Researcher: The target is a DUF2922 domain-containing protein from Selenomonadaceae: MSTKKQLRMTMTMSSGKEMTMSLADPKDGLTKAEVTTCLQNVIDKKAIVAGEAYPVSIKDIAIQTVDTEKLS

The starting antibody Fv, numbered sequentially along each chain, is: VH: EVQLVQSGAEVKKPGSSVKVSCKASGGTFSDYYISWVRQAPGQGLEWMGGIVIMLYAKNYAQKFQGRVTITADESTSTAYMELSSLRSEDTAVYYCARGVNMDFGFLSWGQGTLVTVSS VL: NFMLTQPHSVSESPGKTVTISCTRSSGNIDDYSFYWYQQRPGSAPTTVIYRNDQRRSGVPDRFSGSIDSSSNSASLTISGLKTEDEADYYCQSDDYGTFYSVFGGGTKLTVL

A model of the two together, with the target as the first chain:
Amino acid sequence: MSTKKQLRMTMTMSSGKEMTMSLADPKDGLTKAEVTTCLQNVIDKKAIVAGEAYPVSIKDIAIQTVDTEKLS
Amino acid sequence: EVQLVQSGAEVKKPGSSVKVSCKASGGTFSDYYISWVRQAPGQGLEWMGGIVIMLYAKNYAQKFQGRVTITADESTSTAYMELSSLRSEDTAVYYCARGVNMDFGFLSWGQGTLVTVSS
Amino acid sequence: NFMLTQPHSVSESPGKTVTISCTRSSGNIDDYSFYWYQQRPGSAPTTVIYRNDQRRSGVPDRFSGSIDSSSNSASLTISGLKTEDEADYYCQSDDYGTFYSVFGGGTKLTVL
Repeated sequence: MSTKKQLRMTMTMSSGKEMTMSLADPKDGLTKAEVTTCLQNVIDKKAIVAGEAYPVSIKDIAIQTVDTEKLS
Repeated sequence: EVQLVQSGAEVKKPGSSVKVSCKASGGTFSDYYISWVRQAPGQGLEWMGGIVIMLYAKNYAQKFQGRVTITADESTSTAYMELSSLRSEDTAVYYCARGVNMDFGFLSWGQGTLVTVSS
Repeated sequence: NFMLTQPHSVSESPGKTVTISCTRSSGNIDDYSFYWYQQRPGSAPTTVIYRNDQRRSGVPDRFSGSIDSSSNSASLTISGLKTEDEADYYCQSDDYGTFYSVFGGGTKLTVL
């Protein structure tokens, strides 16, 4: 059995579209405040663009856990 | 302004591991995205993986998954890349490169670390 | 995943304009960002263009970046070519959903 954690972050873009991003292996004890600080810097500095669209707000932050069990 | 200084060149035997360091100065380390990019002799740039420092969260290129480990130490403003099970094909210059937060384009590059894998 | 295709080499005379293309193999180019790096022989890469069309500080304004949706490609344009522009140029793009980065194969620019 393997367990994978992903930090999932959904942003609302200036186009009105949503963009979901994920990062592997977030640190233990990761807080909403830490992620919010990081994503607010992305918004403030327009650090990510998709064509001409840029993130304008944070829609959702979640930890997704996926357990994989090999059958053999 | 932001400077990335890497550890020195290394000569390794096949089957061993190498750990390259990348010390950042001039800014707030926790705001950085640090990636590792390698270049074999006469070849192009190849992305290996990266770490978002504030979140300590990582992604690795599929080719290197299982052999590469990227870490960071905020107290020393230093990122590390360790590549295990070295083969001659891993002979390359290894660069660290820095973006801000989750901007995956690179604004600063380290000077490069030559890793030579030979018997 | 996707690939980025660049011409292997381009050449032009001093004073002329060159355009280096970077074509994404899949996905709508308007959903991504592109970056351009210059690498002179024996040196580390340096950043020329970030986020499609933003010049890095210290880069002359004769360097410009653009995106073309119809050809699904990004372009680096260098006007008023100088011999010092002779270098390898790499494009890069990401997959935001997975935070994977991909480099193009590189383009050798010769200024004759």

Modeller: All structures and binding effects here are computed predictions, not laboratory measurements.

Researcher: What is the expected effect of VH L55N with VL G97Y?

Modeller: They are expected to diminish binding greatly. In the parent, VH L55 rests against target V35 and C38, and VL G97 hydrogen-bonds to target S22. Polar asparagine may suit that nonpolar patch poorly, or tyrosine may crowd the strand, but the candidate has no reliable pose to tell us.

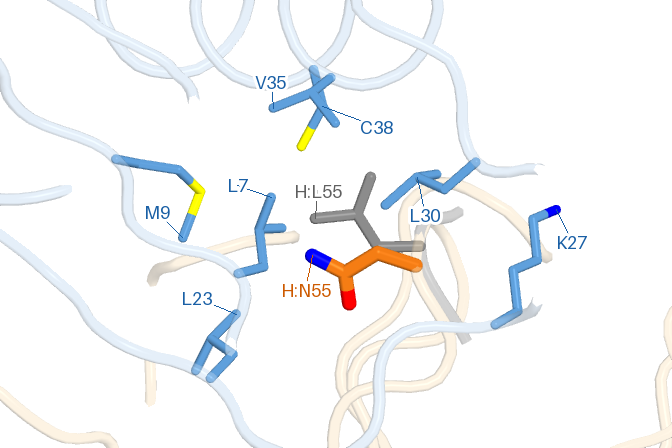
VH L55N is shown near target V35 and C38, with the old side chain gray, the new one orange and target residues blue. Only one of the repeated predictions is pictured each time, with dashes for its possible hydrogen bonds; the discussion ignores those that don't recur across predictions.

Researcher: Is VL G97T bad news for binding?

Modeller: Neither good nor bad, by prediction, so the parent stays. Threonine keeps the backbone-to-backbone bond with target S22, although a second bond there disappears, as do those from VL Y32 and N52 to target G51.

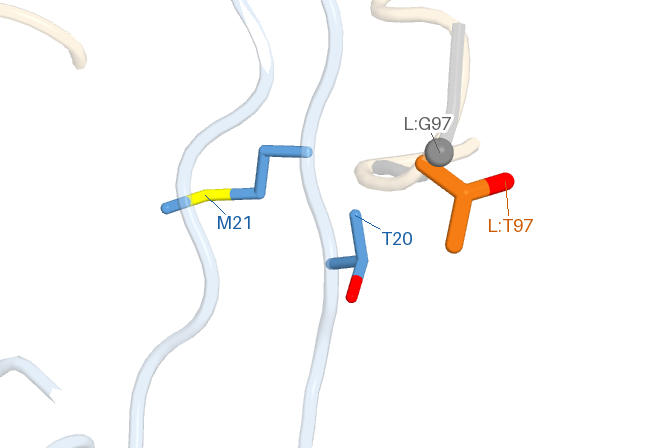
VL G97T is shown beside target T20 and M21.

Researcher: Does combining VH L55W, VH K58L and VL T98Y hurt?

Modeller: Yes, predicted binding suffers badly, and no trustworthy pose emerges. In the parent, VH K58 pairs backbones with target A24, and VL T98 grazes target S22. Tryptophan may be too bulky beside target V35 and C38, though any of the changes could be responsible.

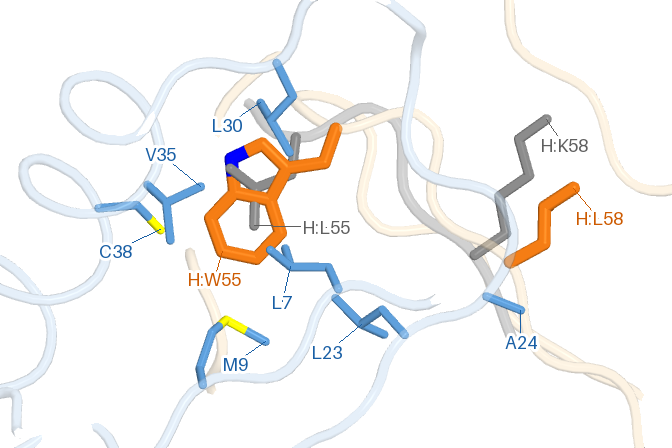
VH L55W and K58L are shown with target A24, V35 and C38.

Researcher: Which way does binding move with VH D103E?

Modeller: Upward in the prediction, making this the new parent. The longer acid only brushes target A47, where aspartate packed. Elsewhere, VH V100 meets target K45, VL D31 forms a salt bridge with target K17, and VL R51 bonds to target A47's backbone, while VL Y96 and G97 lose hydrogen bonds. The benefit may therefore be indirect.

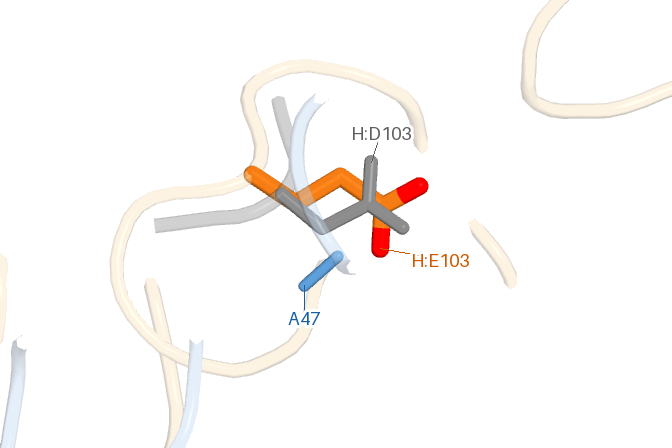
VH D103E is shown beside target A47.

Researcher: What should I expect from VH Y56F, VL D31Y and VL F99W?

Modeller: Diminished predicted binding. VH F56 still lies against target K27, and VL W99 adds target I48 to its contacts. However, VL Y31 trades the salt bridge for packing on target A50, and VL Y32 loses its bond to target G51. Those polar losses may outweigh the added packing.

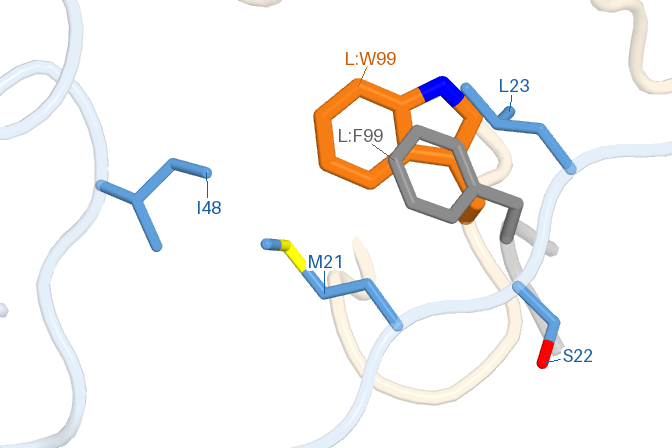
VL F99W is shown with target M21, L23 and I48.

Researcher: Is VL G97S bad news?

Modeller: No, modelled binding is about the same, and the parent stays. Serine makes a backbone bond with target S22, which this parent's glycine only skims, while VH V100 leaves target K45. As with threonine, a small side chain seems tolerated.

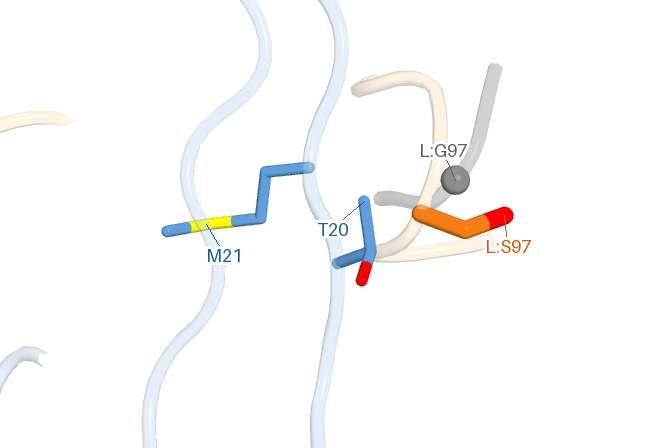
VL G97S is shown beside target T20 and M21.

Researcher: Do VH Y56W and VL S33K hurt?

Modeller: Yes, computed binding suffers. Tryptophan keeps the contact with target K27, and lysine touches target A47 as well as V49. But the VL D31 salt bridge and VL Y32 backbone bond disappear again, which may explain the decline.

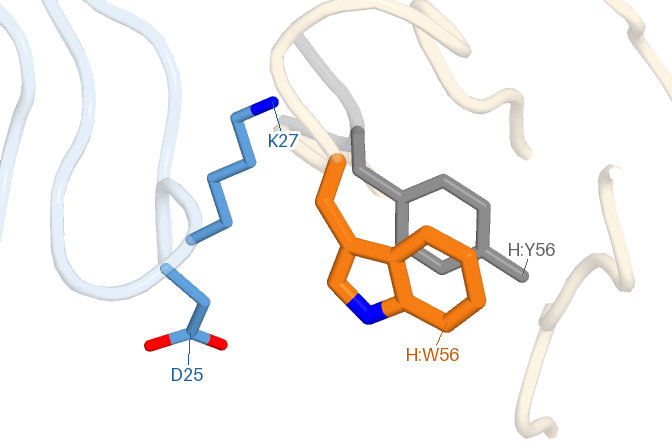
VH Y56W is shown with target D25 and K27.

Researcher: In which direction do VH L55V and VL R51L take binding?

Modeller: Downward, as modelled. Valine keeps the backbone bond to target K27 and gains target L7 and L30, but leaves C38. VL L51 still lies against target A47 and V49, without arginine's hydrogen bond, which a leucine side chain cannot make. Either loss could matter.

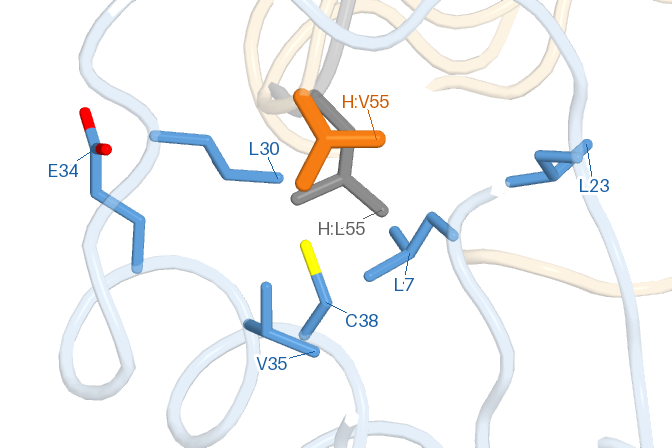
VH L55V is shown among target L7, L30, V35 and C38.

Researcher: What is expected of VH M54W, VL S33M and VL Y96F?

Modeller: Greatly diminished binding is expected, with no dependable pose. In the parent, these positions contact target T37 and C38, target V49, and target M19 and I48, respectively. Without new contacts to compare, the cause stays open.

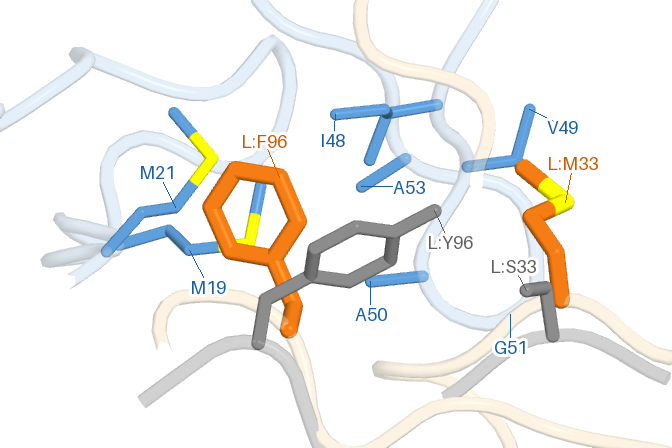
VL Y96F and S33M are laid onto the parent's pose near target M19, I48 and V49.

Researcher: Is VH M54W with VL Y32I bad news?

Modeller: Yes, predicted binding is worse. Tryptophan retains target T37 and C38 and adds a hydrogen bond to target E34's backbone, while isoleucine keeps the backbone bond with target G51. These contacts don't explain the drop.

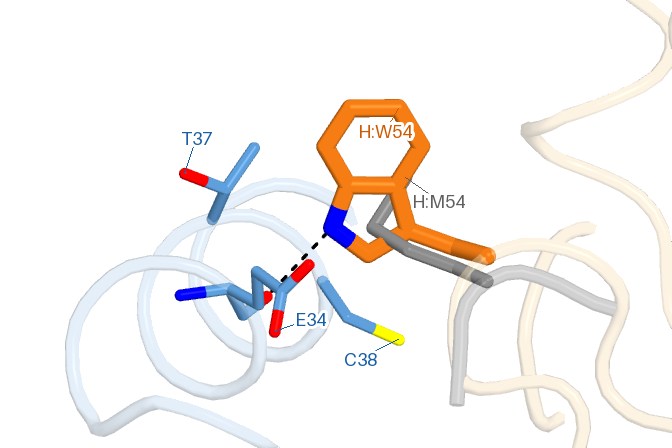
VH M54W is shown with target E34, T37 and C38.

Researcher: Would VH D31E with VL Y96K hurt?

Modeller: No, the pair is predicted to be essentially neutral, so the parent stays. Glutamate forms a salt bridge with target K45, which the shorter aspartate hardly reaches, while lysine gives up tyrosine's packing on target M19 and I48. Gain and loss may cancel.

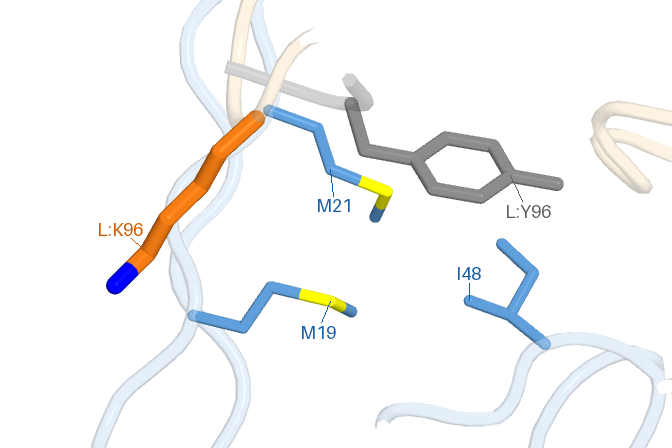
VL Y96K is shown with target M19, M21 and I48.

Researcher: Which way does binding go with VH Y56G and VL D30L?

Modeller: Upward: predicted binding improves, and this candidate becomes the parent. Glycine gives up the ring's packing against target K27 and only grazes that loop. VL L30 keeps aspartate's backbone bond with target G51. Glycine's flexibility might help its own loop settle, but neither change is tested alone.

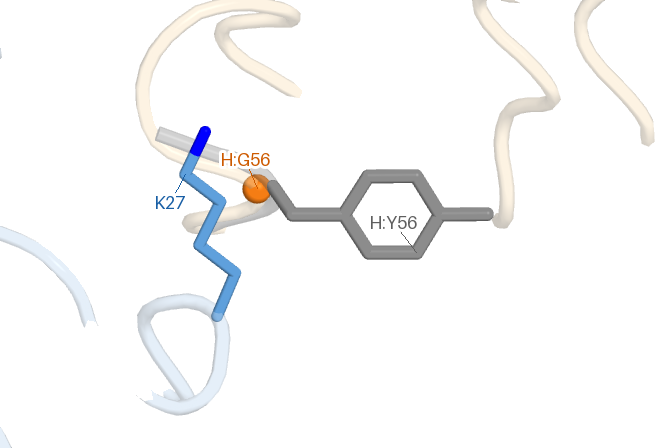
VH Y56G is shown beside target K27.

Researcher: What effect should VH V52F, VH M102N and VL Y96M have?

Modeller: They are expected to diminish binding sharply. VH M102 nestles among target M9, M21, C38, L39 and V42, whereas asparagine contacts target K45 instead. VH F52 retains target L23, and VL M96 keeps target I48 but loses M19. Vacating methionine's hydrophobic pocket is a plausible cause, though not an isolated one.

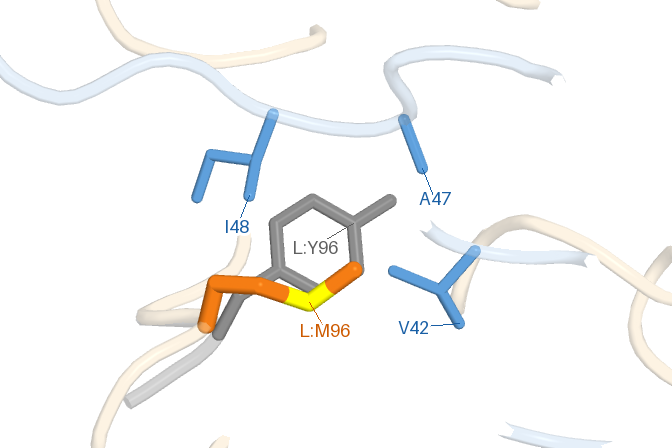
VL Y96M is shown near target V42, A47 and I48, with the parent laid onto the new pose.

Researcher: Are VH G56Y, VL L30D and VL G97R bad news?

Modeller: Yes, modelled binding falls. VH Y56 again lies against target K27, and VH M54 loses its backbone hydrogen bond to that residue. Both VL positions keep their backbone bonds. Two changes undo the previous gain, so arginine need not be at fault.

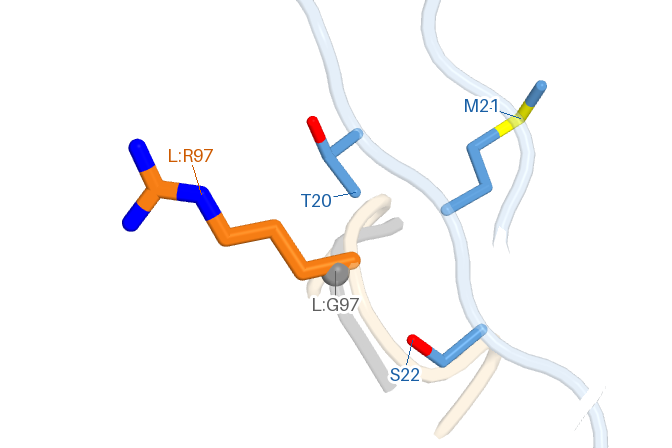
VL G97R is shown with target T20, M21 and S22.

Researcher: Does combining VH Y33L, VL L30D and VL S33Y hurt?

Modeller: No, it is predicted to help, and all three carry forward. Where serine touched target V49, VL Y33 spreads over target A47, I48 and V49 and bonds to target K46's backbone. VH position 33 has no lasting target contact either way, and VL D30 keeps its backbone bond. VH N59 gains bonds to target S22 and A24, while VL Y32 loses its bond and VL R51 some packing. Tyrosine's ring and hydroxyl seem suited to this loop, but the credit belongs to the combination.

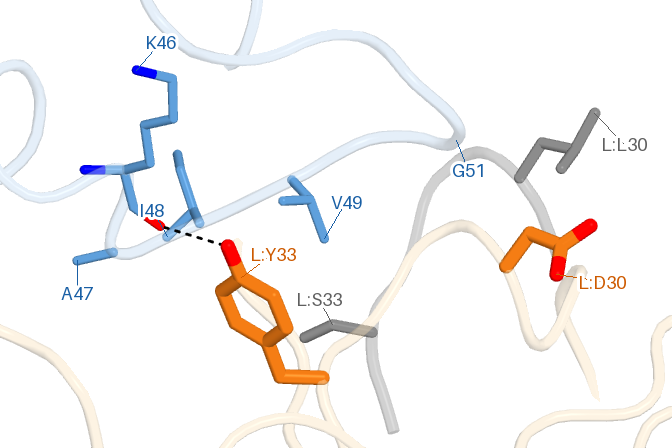
VL S33Y and L30D are shown with target K46, A47, I48, V49 and G51.

Researcher: Which candidate is best overall?

Modeller: That one, carrying VH Y33L, Y56G and D103E and VL S33Y: VH: EVQLVQSGAEVKKPGSSVKVSCKASGGTFSDYLISWVRQAPGQGLEWMGGIVIMLGAKNYAQKFQGRVTITADESTSTAYMELSSLRSEDTAVYYCARGVNMEFGFLSWGQGTLVTVSS VL: NFMLTQPHSVSESPGKTVTISCTRSSGNIDDYYFYWYQQRPGSAPTTVIYRNDQRRSGVPDRFSGSIDSSSNSASLTISGLKTEDEADYYCQSDDYGTFYSVFGGGTKLTVL

Its predicted binding is far better than the starting design's, with a confidently modelled interface.

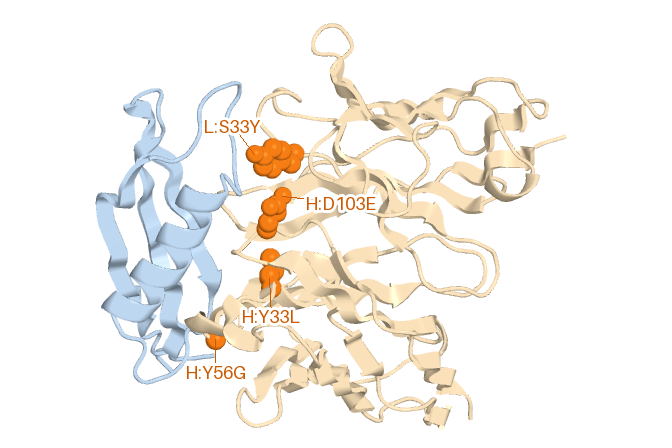
The final complex shows the target in pale blue and the binder in pale orange, with side chains that differ from the start as orange spheres.

Researcher: What does this target want from a binder?

Modeller: The predictions favor a hydrophobic center: methionine at VH 102 against target M9, M21 and V42, methionine and leucine at VH 54 and 55 along the target helix, and VH V52 and VL F99 on target L23. Around it, VH K58, VL G97 and VL D30 pair backbones with target A24, S22 and G51, respectively.

They also favor glutamate at VH 103 and, within the combinations tried, glycine at VH 56 and tyrosine at VL 33. Small residues suffice at VL 97. They disfavor candidates with asparagine at VH 55 or 102, or tryptophan at VH 54, 55 or 56, although each of those comes with other changes.